# A minibinder against stage III sporulation protein D

The starting design is an 85-residue minibinder that lays two helices against a putative DeoR family transcriptional regulator from Bacillota, stage III sporulation protein D. Every structure and outcome here is a computed prediction, not a laboratory measurement.

Target sequence: MQDHIRERVLKIAAYLVQHNCTVRQAAIVFRVSKSTVHKDVTERLPRLNEDLAGKVRQVLDQNKAERHLRGGEATRKKYQEKKERRISPPVAE

Starting design: SYELKSPRARAISEIALEVARNSFLDMYEDKRGRVSERELRNNGRDVMELQGEPFQFGTIPGEDIRAMRRLVLEAIRRFYREAQQ

The two are predicted to dock like this:
Amino acid sequence: MQDHIRERVLKIAAYLVQHNCTVRQAAIVFRVSKSTVHKDVTERLPRLNEDLAGKVRQVLDQNKAERHLRGGEATRKKYQEKKERRISPPVAE
Amino acid sequence: SYELKSPRARAISEIALEVARNSFLDMYEDKRGRVSERELRNNGRDVMELQGEPFQFGTIPGEDIRAMRRLVLEAIRRFYREAQQ
Repeated sequence: MQDHIRERVLKIAAYLVQHNCTVRQAAIVFRVSKSTVHKDVTERLPRLNEDLAGKVRQVLDQNKAERHLRGGEATRKKYQEKKERRISPPVAE
Repeated sequence: SYELKSPRARAISEIALEVARNSFLDMYEDKRGRVSERELRNNGRDVMELQGEPFQFGTIPGEDIRAMRRLVLEAIRRFYREAQQ
């Protein structure tokens, strides 16, 4: 792994944990795409520091859970269950 | 090349081009230079998605948004040509 990529990966990871922020927010700060941030922390980071990768995973999972709790997923799930109890494919998960 | 009329669009394009360069270099290195045209287009789309909220609202003409998309893709193609040399 190239040194500049390793440095970026660790900086992004530290930023995510320190600020408890989203992939999009980190992408803006570090001026890379969301895809690059996601690759950095899901594929590259575990090879550099497993403990930090776990912390970042927690941040990303918490952000995802908060989106679902705040809103549309919970409302849609309740509405969908009421209407299509028998036959509709469930929301994937 | 395309000319952006809105000062806001010009400012956003400078940031978008920096994002495009960084993301292209990462992809190019990761794929060891074996980058398809489809992957270049996808990279341009990812760059524009990151900028989408600021330039999809109110103050940026649609003409400038379309020009930005073309500028970003043109720049990524240029980065590719330069990297192949």

On binder helix 1, I15, E18 and V19 gather around target R31, while N22 and S23 hydrogen-bond to the target's backbone. Farther along, binder D26 and D30 meet a basic patch formed by target R8, K39 and R44. Helix 2 sets L50 against target R24, A27 and I28, with acidic binder residues on either side.

Each design edits the best binder so far, called the template.

## Polar contacts on both helices

The first edit, N22→E, replaces an asparagine that hydrogen-bonds to the backbone of target R31. Predicted binding drops. The design has no reliable placement, but a likely reason is that glutamate cannot donate a hydrogen bond as the amide can.

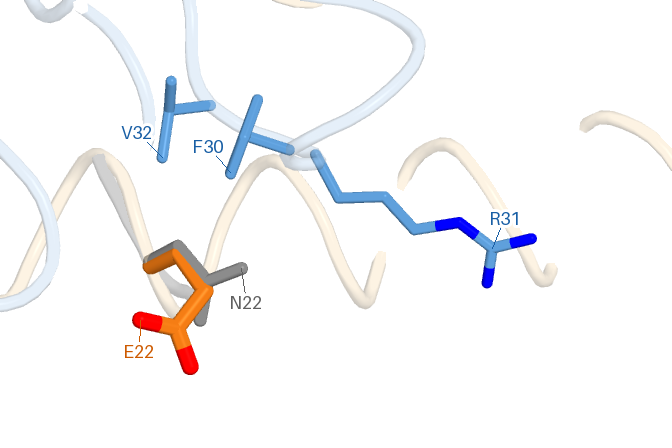
N22→E laid onto the template's pose, with the old side chain gray, the new one orange, and target F30, R31 and V32 blue. The close-ups each come from a single predicted structure, whose polar contacts are dashed; a bond that most other predictions lack is treated as absent in the text.

E53→R reverses a charge that forms a salt bridge with target R24. Modelled binding holds about level, and the template stays. The new arginine packs against R24 despite their like charges, which may offset the lost bridge.

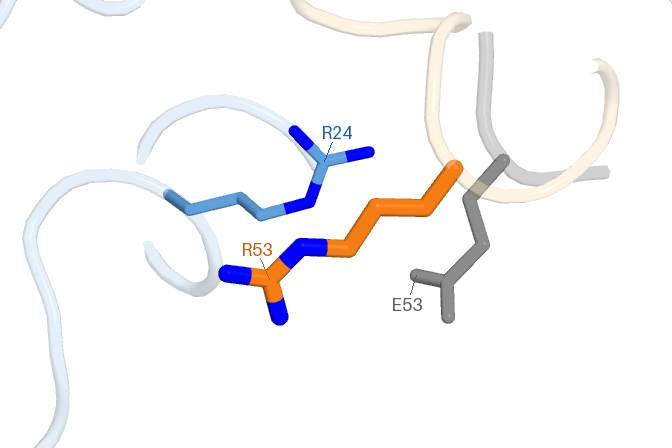
E53→R beside target R24.

E49→F puts an aromatic ring in place of the salt-bridge partner of target K34. Its predicted affinity comes out behind the template's. The pose is uncertain, so the lost charge pair is only a plausible cause.

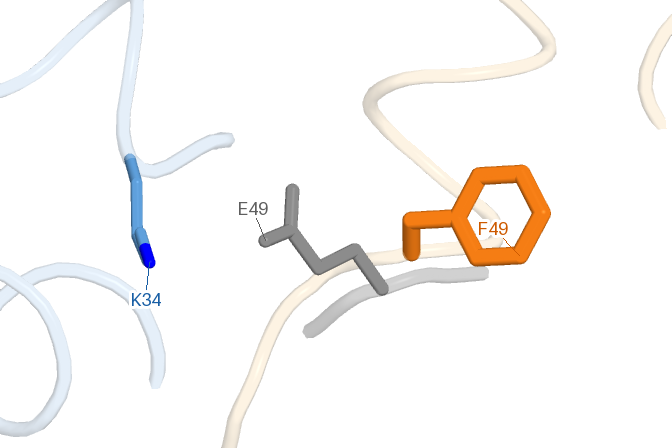
E49→F beside target K34.

D46→S shortens a side chain that hydrogen-bonds to target S35. The target is expected to find this design a looser partner. No dependable contacts emerge, though serine may be too short to reach S35.

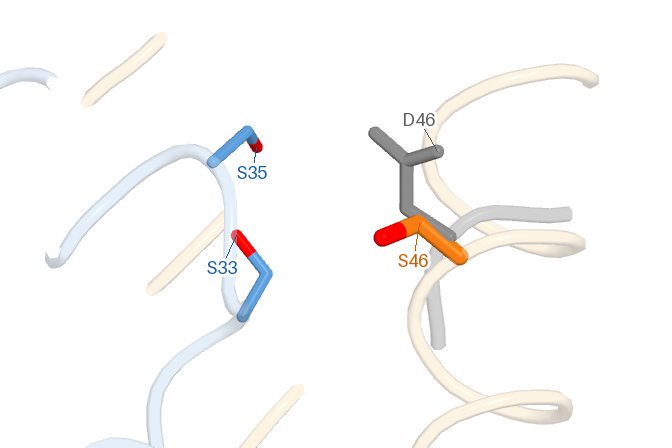
D46→S with target S33 and S35.

D26→E lengthens an aspartate that bridges target R8 and R44, rests on target T36 and lies near the like charge of target D40. The computed interface is likely worse than the template's. The binder is not placed with confidence. Since the charge is unchanged, the site probably depends on geometry too.

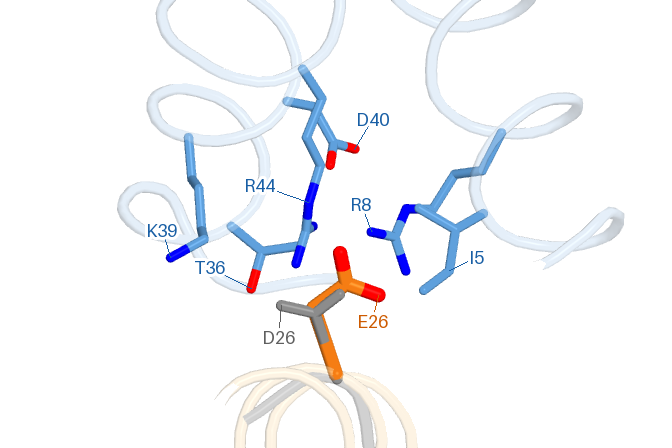
D26→E laid onto the template's pose, among target residues including R8, T36, D40 and R44.

## The end of helix 2 and its loop

Q56→G alters a loop residue with no lasting hold on the target. The edit is predicted to make the design bind better, and it enters the template. Glycine makes no steady contact either, and binder E53 loses its bridge to target R24, so the contacts do not explain the gain. Glycine's backbone freedom may help the loop settle.

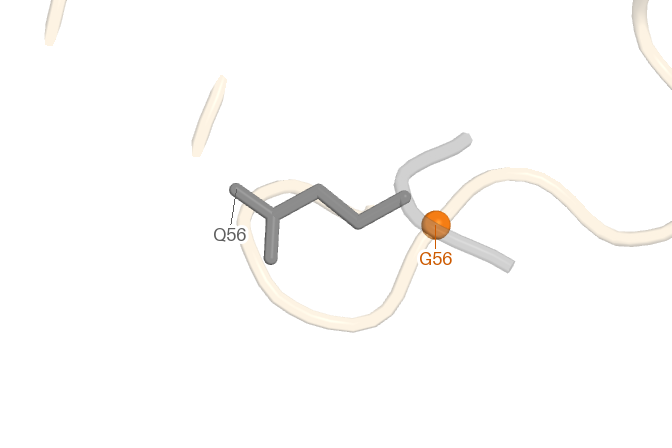
Q56→G, with no target residue near enough to draw.

P54→E replaces a helix 2 proline that also lacks a steady target contact. Predicted binding falls, and the template keeps its proline. With no trustworthy pose to inspect, the cause stays open.

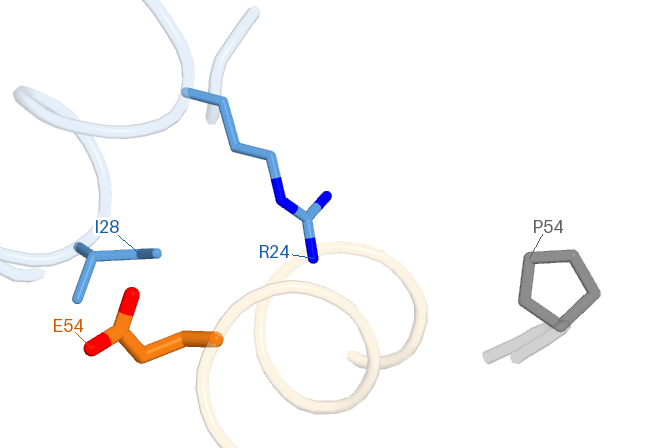
P54→E laid onto the template's pose, near target R24 and I28.

## Aspartates facing the basic patch and target S35

D26→W puts the bulkiest side chain where aspartate pairs with target R8 and R44. Modelled binding worsens sharply. No clear pose emerges, but tryptophan cannot form those salt bridges and probably crowds the site.

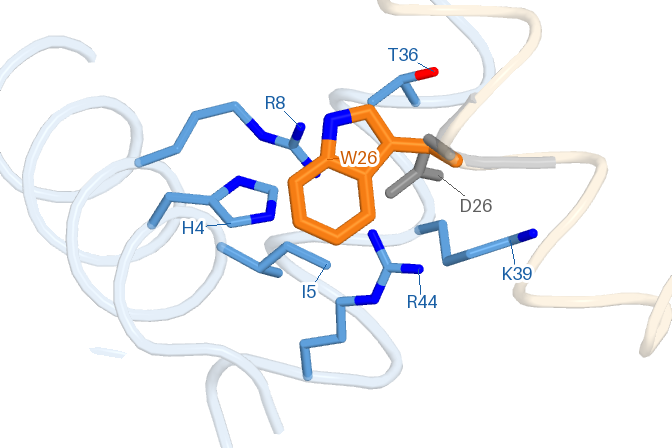
D26→W laid onto the template's pose, among target residues including R8, T36, K39 and R44.

D46→E extends an aspartate that, in the current template, only grazes target S35. Its predicted affinity comes out far ahead, and this design becomes the template. Glutamate hydrogen-bonds to S35, although binder E29 stops packing against target Q2. The extra methylene probably brings the carboxylate within comfortable reach, which also fits the poorer result with serine.

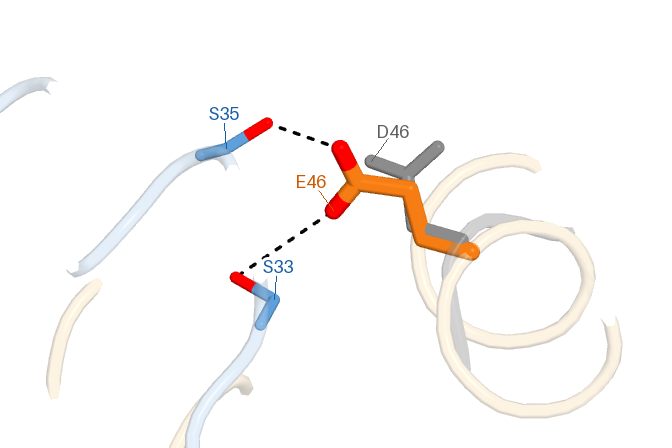
D46→E with target S33 and S35.

## Helix 2 against target R24 and I28

Q51→L + P54→E changes two residues that have no persistent target contacts. The target is expected to find this design a tighter partner, and both edits join the template. Binder L51 brushes target I28, while E54 packs against it and forms a salt bridge with target R24.

Nearby contacts shift too. Binder E46 adds contacts with target S33 and the backbone of S35, binder E53 pairs with target K34, and binder L50 loses its backbone hydrogen bond to target R24. P54→E fared worse alone on an earlier template, so its effect may depend on binder L51, E46 or both. Neither new edit can take the credit alone.

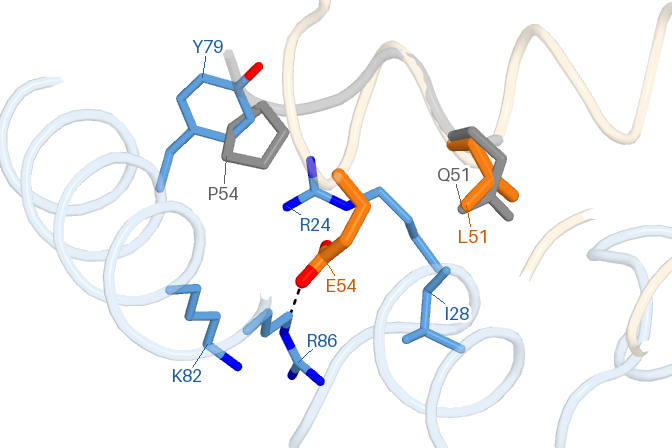
Q51→L + P54→E, with the old binder laid onto the new pose, near target R24, I28, Y79, K82 and R86.

E46→D + L50→F shortens the glutamate touching target S33 and S35 and enlarges the leucine nestled among target R24, A27, I28 and K34. The computed interface is likely far worse than the template's, and its arrangement is unresolved. Aspartate undoes a favorable edit and phenylalanine may be too large, but their shares cannot be separated.

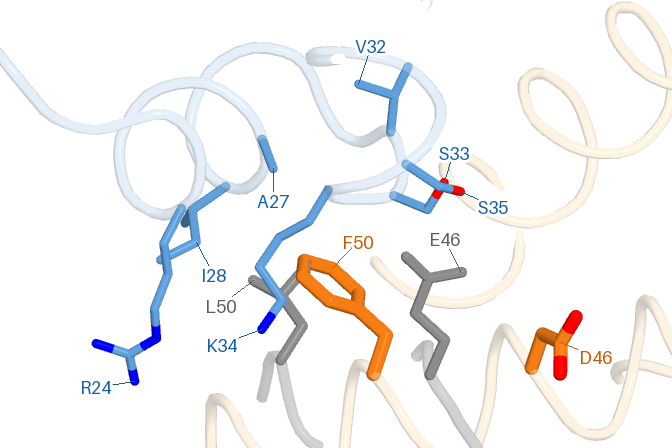
E46→D + L50→F with target residues including R24, A27, I28, K34 and S35.

L51→F + E54→D alters the leucine that brushes target I28 and the glutamate that touches target R24 and I28. The pair is predicted to make the design bind worse. Binder D54 keeps the bridge to R24, but neither new residue holds on to I28, which may account for the decline.

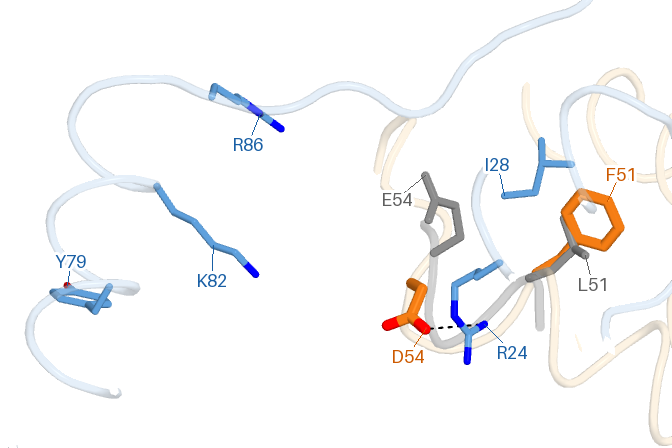
L51→F + E54→D near target R24, I28, Y79, K82 and R86.

## Along helix 1 and across to helix 2

N22→H replaces the asparagine bonded to the backbone of target R31. Predicted binding drops. Histidine keeps that bond and also packs against R31, so the contacts offer no clear explanation. Its ring may fit less comfortably than the small amide.

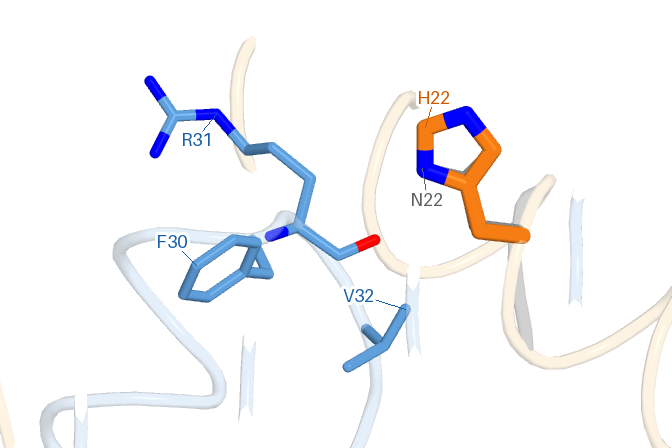
N22→H with target F30, R31 and V32.

S13→L changes a helix 1 serine with no regular target contact. Modelled binding holds, and the template is unchanged. Leucine finds no steady partner either, suggesting that this position lies outside the interface.

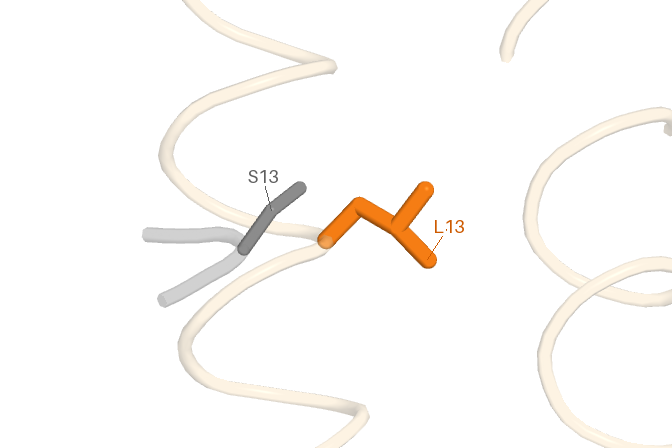
S13→L, with no target residue close enough to show.

D26→A + E54→N removes the charges that pair with target R8 and R44 at one site and target R24 at the other. The predicted affinity comes out far behind. Binder A26 only skims target R8 and T36. Binder N54 hydrogen-bonds to target R24 and still touches I28, and binder E29 gains contact with target I5. The lost bridges at position 26 are the likelier cause, given the other edits there, though this design does not isolate them.

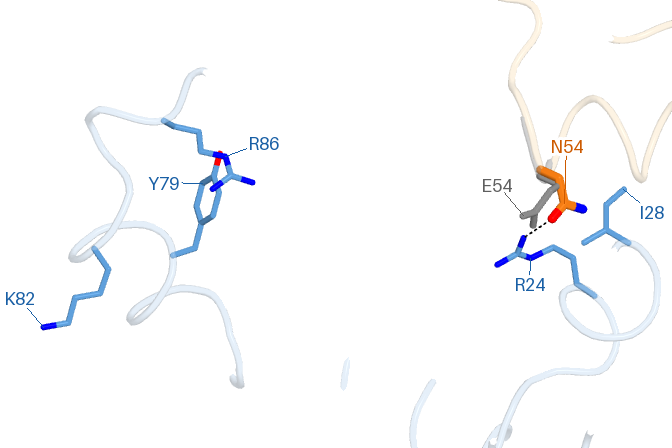
E54→N near target R24, I28, Y79, K82 and R86.

## The rim around target I28

E54→Q neutralizes the glutamate that bridges target R24 and lies against target I28. The target is expected to find this design an essentially unchanged partner, so the template keeps E54. Glutamine hydrogen-bonds to R24 and preserves the I28 contact, suggesting that length and polarity matter more here than charge.

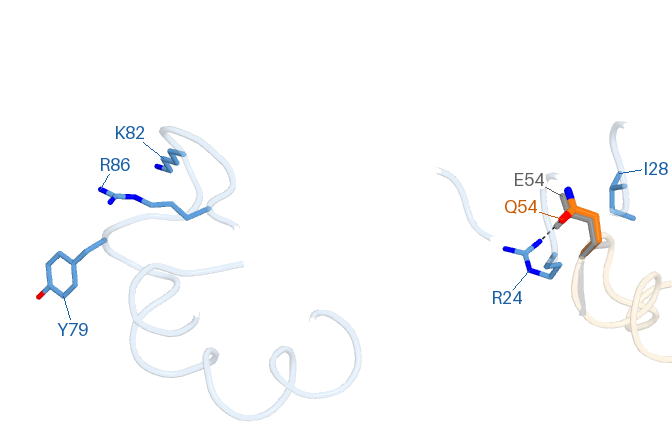
E54→Q near target R24, I28, Y79, K82 and R86.

F55→R replaces a ring that rests against target I28 and I87. The computed interface is likely on a par with the template's, and the edit is not kept. Arginine gives up that packing and sits near the like charge of target R31. Meanwhile, binder E53 gains packing and a salt bridge with target R24, which may compensate.

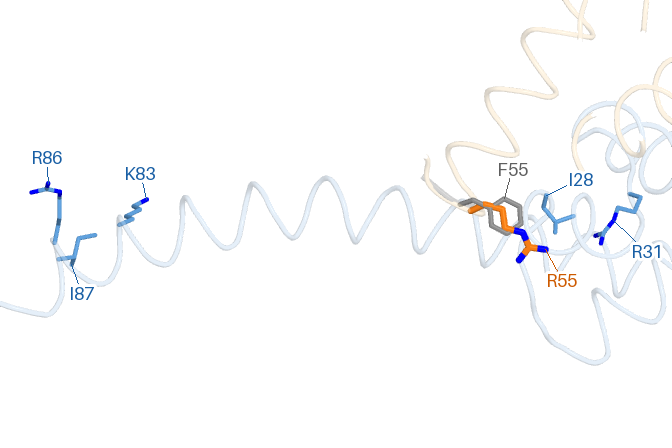
F55→R with target I28, R31, K83, R86 and I87.

## The whole interface

The best design carries D46→E + Q51→L + P54→E + Q56→G. It is predicted to bind far better than the start, and its interface is modelled with confidence.

Final design: SYELKSPRARAISEIALEVARNSFLDMYEDKRGRVSERELRNNGREVMELLGEEFGFGTIPGEDIRAMRRLVLEAIRRFYREAQQ

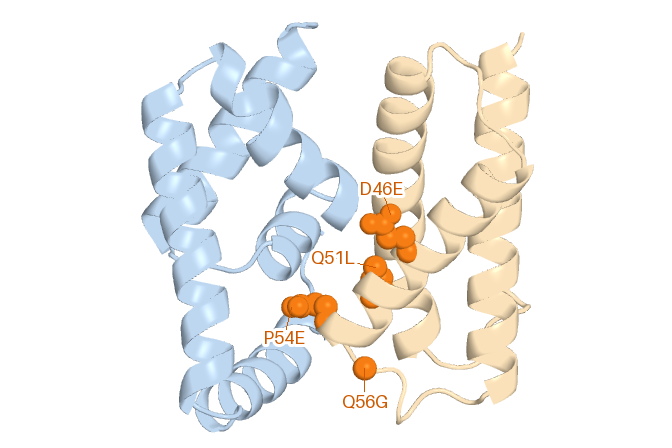
The final complex, with the target pale blue, the binder pale orange and the side chains that differ from the start as orange spheres.

The predictions favor a binder that meets this basic surface with acidic and polar side chains of well-matched length. On helix 1, they favor aspartate at 26 for target R8 and R44, and asparagine at 22 for the backbone of target R31. Binder I15, E18, V19, S23 and D30 make the same contacts in the starting and final designs, but no edit tests them.

On helix 2, they favor glutamate at 46 to reach target S35, and glutamate or glutamine at 54 to span target R24 and I28. Leucines at 50 and 51 belong to the preferred combination, though they are tested only in paired edits. Glycine is favored at loop position 56, while positions 13, 53 and 55 each tolerate the one replacement tried.

The predictions argue against lengthening or neutralizing binder D26, shortening E46, replacing N22 with glutamate or histidine, and putting phenylalanine at 49. Less certainly, they also disfavor phenylalanine at 50 or 51 and a shortened polar side chain at 54.